The target is a DUF317 domain-containing protein from Catenulispora.

Target sequence: MNPTPTAPPETGGLTESLTARGWIHTKPMSLDPQWRSVRESLEDPDGRLHLDAAVYPDGHLVAHLSAEATRSAAGGLITPGWMADLSEWPREAILAAITAATAEPEPDLPDTLKQAGWEQLADIRQAGRLLERSWTSPDGSASLTWAPADDHDLGGWGVIREIDGERLEANASQHTPPAILTALALTAANTTE

Starting nanobody, numbered sequentially along the chain: QVKLQQSGGGLVQPGGSLRLSCAASESIYPNQAIGWYRQAPGNQRELVATIVSRRLSLYADSVKGRFTISRDNAKNTVYLQMNNLEPGDTAVYYCNLNDNYFDDDAEQYWGQGTQVTVSS

All structures and substitution effects described here come from computational prediction, not measurement.

## Round 1: positions 27, 54, 55 and 102

Together, S27->D, R54->G, R55->K and F102->L leave predicted binding essentially unchanged, and the starting design remains the current lead. Binder K55 gives up arginine's salt bridge to target D85 but hydrogen-bonds to the backbone of target S87 and E169. L102 covers less of the target's strands than phenylalanine, G54 makes no lasting contact, and D27 brings a like charge near target D153. Gains and losses may offset one another.

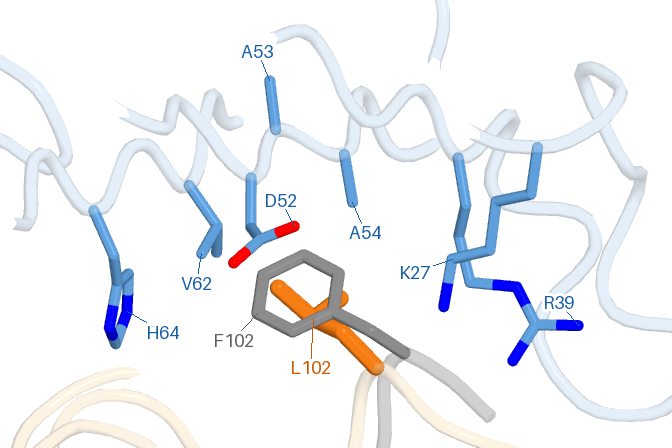
F102->L near target K27, R39, D52 and H64, with the old side chain gray, the new one orange and target residues blue. Dashes in these pictures mark polar contacts in a single prediction; the discussion ignores those that don't recur across predictions.

## Round 2: position 30

The CDR1 substitution P30->F is predicted to improve binding and is carried forward. Proline touches only target M83, whereas phenylalanine also reaches D85, N171 and A172. The larger ring probably helps by covering strand surface that proline leaves exposed. Elsewhere, binder R54 gains contact with target N171, and binder Y101 with target H64.

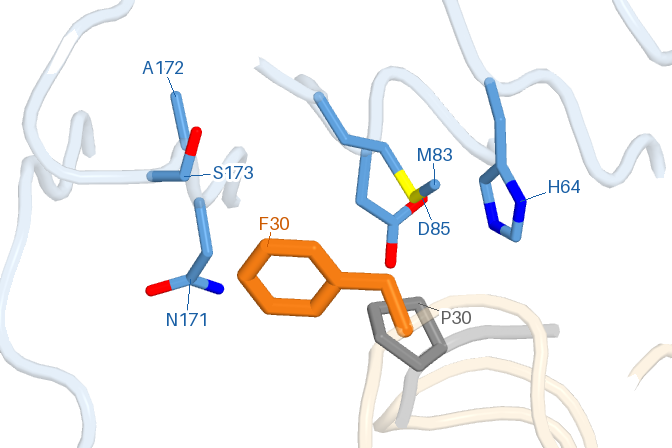
P30->F beside target M83, D85, N171 and A172.

## Round 3: positions 30, 50, 58 and 102

Combining F30->L, T50->W, L58->Y and F102->E gives a much poorer predicted binder, and the current lead stays. The variant cannot be placed reliably, so its contacts are unknown. It removes the rings facing target M83 and V62, enlarges the side chains beside target W35, and puts an acid where F102 meets target D52. Any of these could contribute.

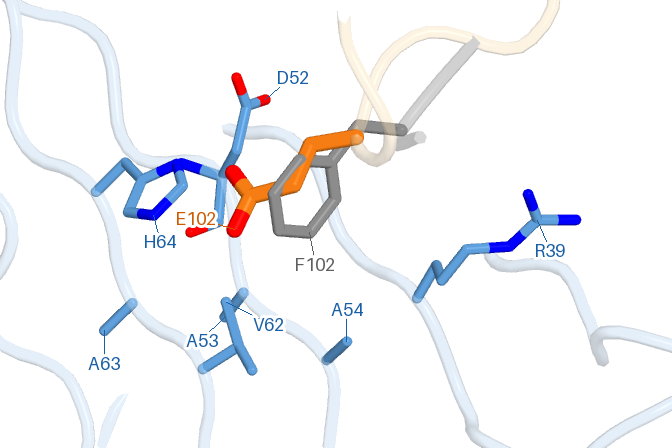
F102->E, overlaid on the earlier design's pose, among target R39, D52, V62 and H64.

## Round 4: position 58

The predicted effect of L58->P alone is strongly negative, and leucine is retained. In the current lead, this CDR2 leucine rests against target W35 and Y56, while the variant has no dependable bound arrangement. Proline has a shorter reach and restricts the backbone, which may be costly with the present neighbouring residues, but no modelled contacts confirm this.

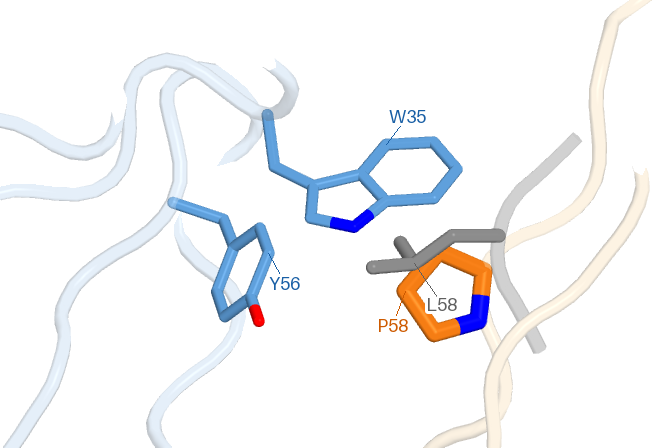
L58->P next to target W35 and Y56.

## Round 5: position 101

Y101->E, in CDR3, has a neutral predicted effect and is not adopted. Tyrosine lies against target V62 and H64, hydrogen-bonds to H64 and forms a backbone hydrogen bond with target R39. Glutamate only grazes these residues, and binder F102 loses contact with H64. The contacts do not explain why these losses are tolerated.

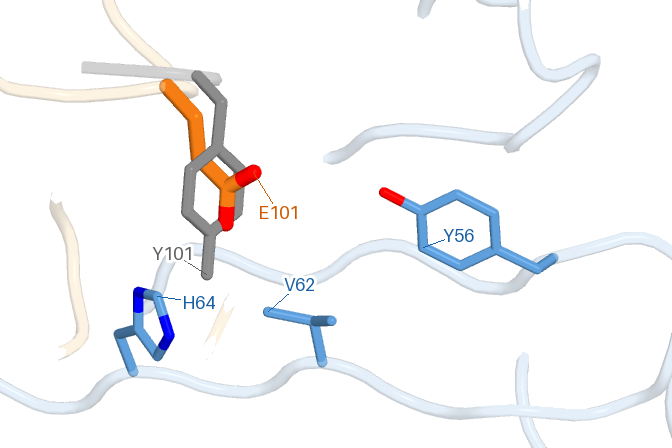
Y101->E near target Y56, V62 and H64.

## Round 6: position 102

With F102->L alone, predicted binding is about the same, so the current lead keeps phenylalanine. Leucine still touches target R39, D52 and H64, but loses A53, A54, V62 and the backbone hydrogen bond to K27. Binder D103 gains a salt bridge to target K27 and binder F30 reaches further, while binder S53 loses its hydrogen bonds to target D85 and S87. A smaller hydrophobic residue seems adequate, perhaps because surrounding contacts adjust.

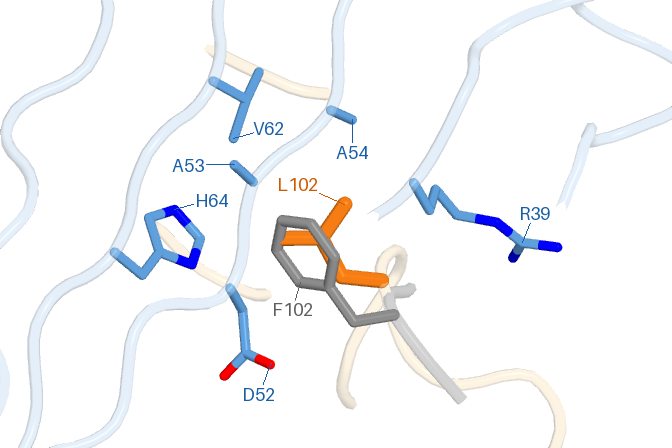
F102->L among target R39, D52, A53, A54, V62 and H64.

## Round 7: position 56

The variant carrying L56->Y in CDR2 is expected to be a stronger binder and becomes the current lead. Tyrosine preserves leucine's contacts with target Y56 and H60 and adds a hydrogen bond to target D58. A ring tipped with a hydroxyl plausibly suits this patch, where aromatic residues adjoin an acid. Nearby, binder R55 exchanges a hydrogen bond to the backbone of target S87 for a salt bridge with target E169.

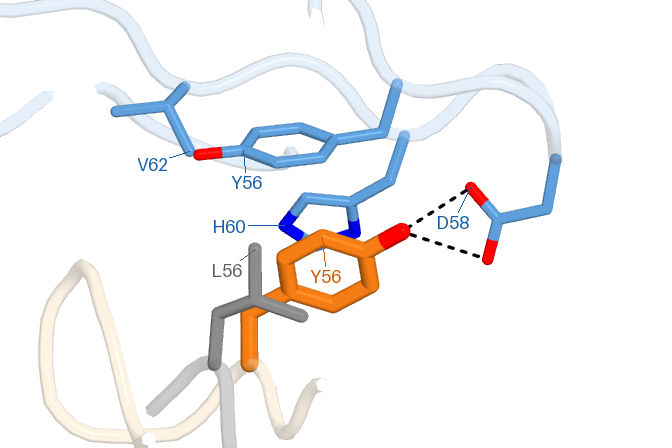
Binder L56->Y beside target Y56, D58 and H60.

## Round 8: position 102

F102->H is predicted to impair binding and is set aside. Histidine keeps the backbone hydrogen bond to target K27 and the contacts with D52 and A53. It adds a hydrogen bond to target H64 but no longer reaches A54 or V62. Leucine loses those same contacts without penalty, so histidine's greater polarity is a likelier cause than reduced coverage alone.

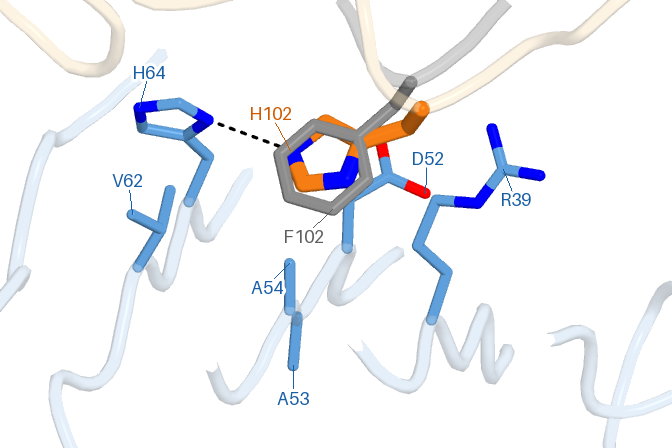
F102->H with target D52, A53, A54, V62 and H64.

## Round 9: position 58

L58->F yields a far poorer predicted binder, leaving the current lead in place. Phenylalanine touches target W35 and Y56, just as leucine does. However, binder Y56 loses its contact with target Y56 and its hydrogen bond to target D58, and now touches target E88. The bulkier residue appears to disturb its CDR2 neighbour.

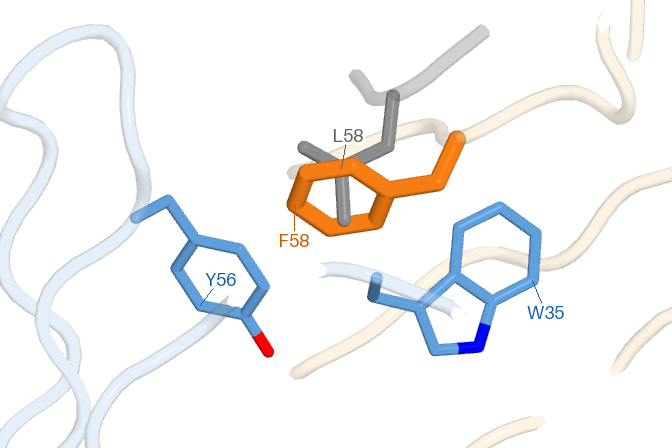
L58->F against target W35 and Y56.

## Round 10: positions 29, 53, 58 and 104

The joint predicted effect of Y29->R, S53->G, L58->S and D104->E is strongly negative, and none is kept. No reliable complex emerges, leaving only the old contacts as a guide. Glycine cannot make serine's side-chain hydrogen bonds near target D85 and S87, serine at 58 offers little nonpolar surface to target W35 and Y56, and a longer acid at 104 may shift the salt bridge to target R39. Binder Y29 only brushes the target beforehand. The individual contributions cannot be separated.

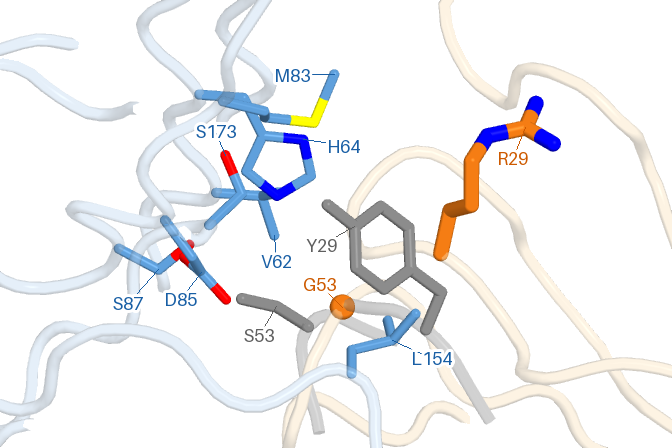
S53->G and Y29->R with target V62, M83, D85, S87 and S173.

## Round 11: positions 52, 53, 58 and 59

Introduced together in CDR2, V52->I, S53->T, L58->P and Y59->L are predicted to improve binding, and all enter the current lead. Binder I52 sits against target Y56, which valine only skims. T53 keeps contact with target V62 without serine's hydrogen bonds, P58 retains target W35 but not Y56, and L59 lies at the fringe of W35. Binder T50 gains a hydrogen bond to target W35, while R55 trades its salt bridge to target E169 for a hydrogen bond to the backbone of target R167.

Since L58->P alone is strongly unfavorable in round 4, its effect evidently depends on context, which now also includes tyrosine at binder position 56. Isoleucine may take over the contact with target Y56 that proline gives up, although no variant isolates this.

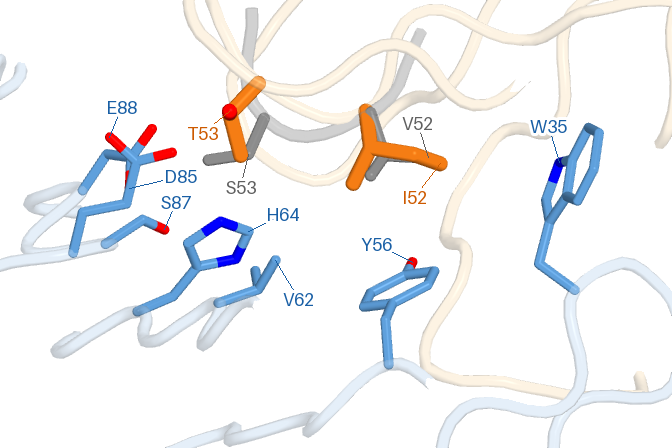
S53->T and V52->I near target Y56, V62, D85 and S87.

## Round 12: positions 30, 52, 56 and 102

A variant with F30->L, I52->P, Y56->L and F102->A is expected to be a much weaker binder and is discarded. Its position on the target is uncertain. Each CDR loses an aromatic ring, including the tyrosine that hydrogen-bonds to target D58, and proline replaces the isoleucine resting on target Y56. A broad loss of buried surface is plausible, but no single substitution can be blamed.

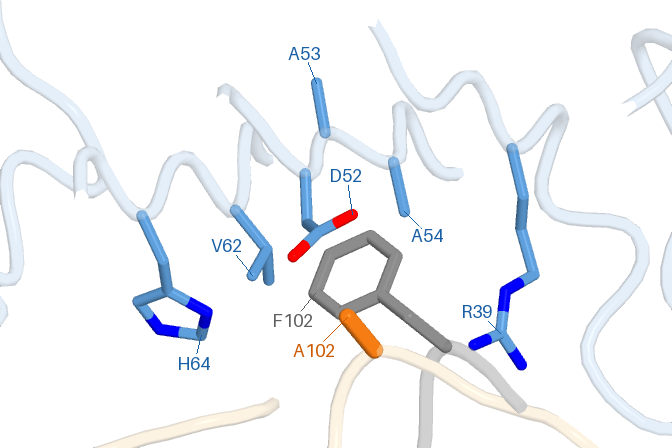
F102->A among target R39, D52, A53, A54 and V62.

## Round 13: position 50

T50->R is predicted to impair binding severely, so threonine stays. Threonine both nestles against target W35 and hydrogen-bonds to it, whereas arginine abandons W35 for a salt bridge with target D32. Contacts shift further away too, with binder T53 leaving target V62 and binder R55 losing its bond to target R167. The new charge pair apparently cannot replace the close fit of a small residue against tryptophan.

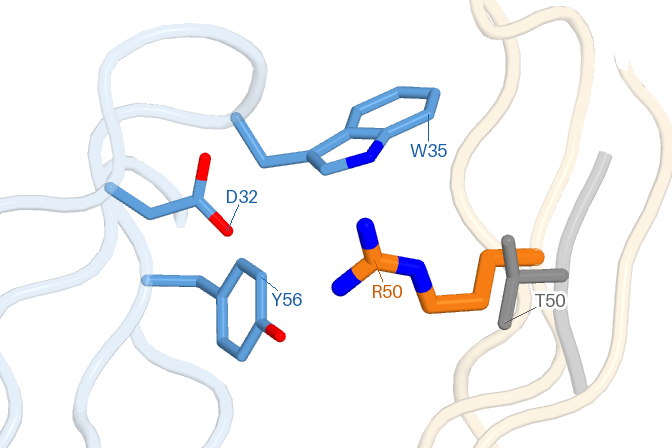
T50->R beside target D32, W35 and Y56.

## Round 14: position 54

R54->S makes little difference to predicted binding, and the current lead is unchanged. Arginine forms a salt bridge with target E169 and touches N171, while serine has only glancing contact with E169. That salt bridge therefore seems to contribute little, as is common for charge pairs accessible to water.

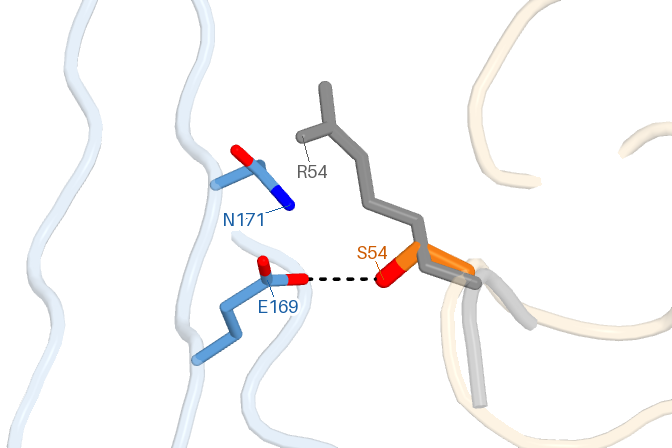
R54->S near target E169 and N171.

## Round 15: position 101

Y101->K produces a poorer predicted binder and is not retained. Lysine loses tyrosine's hydrogen bonds with target R39 and H64 and its close fit against V62 and H64, and binder F102 loses contact with R39. Glutamate gives up similar contacts at no cost in round 5, so positive charge near target R39 may be the problem, though the two variants derive from different leads.

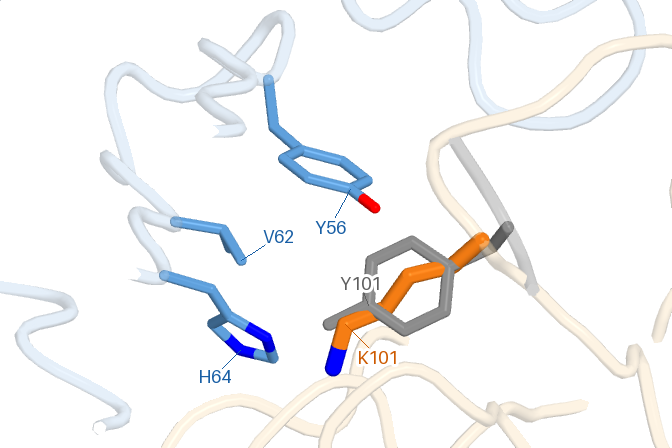
Y101->K with target Y56, V62 and H64.

## Round 16: position 58

For P58->F, the predicted effect is strongly negative, and proline remains. Proline sits against target W35, but phenylalanine only skirts Q34, W35 and R36. Binder T50 loses its hydrogen bond to target W35, binder R55 its bond to target R167, and binder F102 its contact with target R39. As in round 9, a large ring here seems to unsettle other contacts.

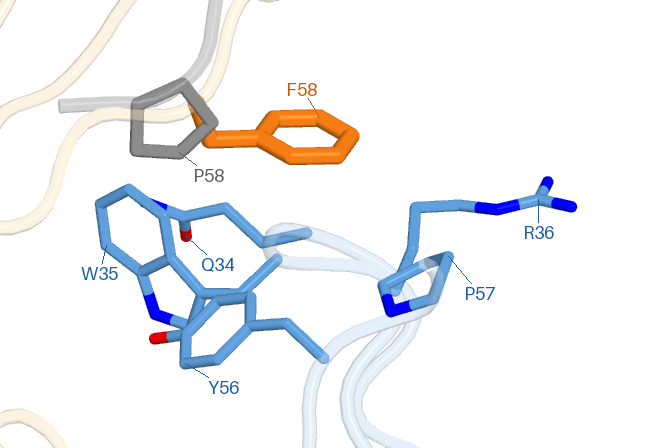
P58->F near target Q34, W35, R36 and Y56.

## Final design and target preferences

The best design is the lead from round 11, a far better predicted binder than the starting nanobody, with a confidently modelled interface. It carries P30->F, V52->I, S53->T, L56->Y, L58->P and Y59->L.

Final sequence: QVKLQQSGGGLVQPGGSLRLSCAASESIYFNQAIGWYRQAPGNQRELVATIITRRYSPLADSVKGRFTISRDNAKNTVYLQMNNLEPGDTAVYYCNLNDNYFDDDAEQYWGQGTQVTVSS

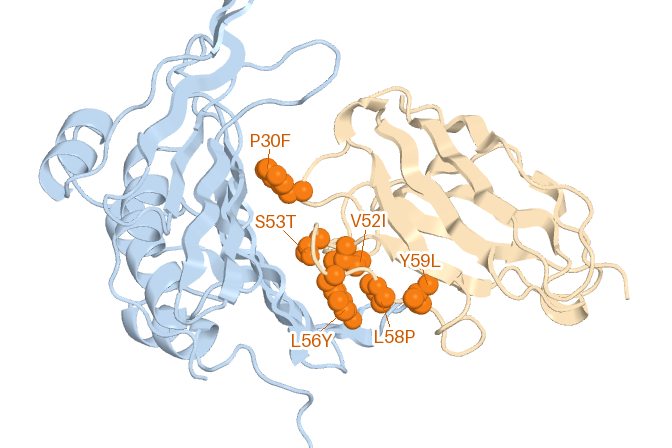
The final complex, with the target pale blue, the binder pale orange and side chains that differ from the start as orange spheres.

The predictions favor aromatic residues at binder positions 30 and 56: phenylalanine to cover target M83, D85, N171 and A172, and tyrosine to meet target Y56 and H60 while hydrogen-bonding to D58. Around target W35 and Y56, they favor compact binder residues, namely threonine at 50 and either leucine at 58 or proline accompanied by I52, T53 and L59. Position 102 suits a hydrophobic side chain, with phenylalanine and leucine comparable. Position 101 accepts tyrosine or, in an earlier lead, glutamate, and arginine at 54 appears dispensable. Framework residues Y37 and L47 contact target Q34, and binder D104 pairs with target R39, though none is tested alone.

The predictions argue against phenylalanine at 58, proline there without the accompanying changes, arginine at 50, lysine at 101, histidine at 102, and combinations that remove several interface rings at once.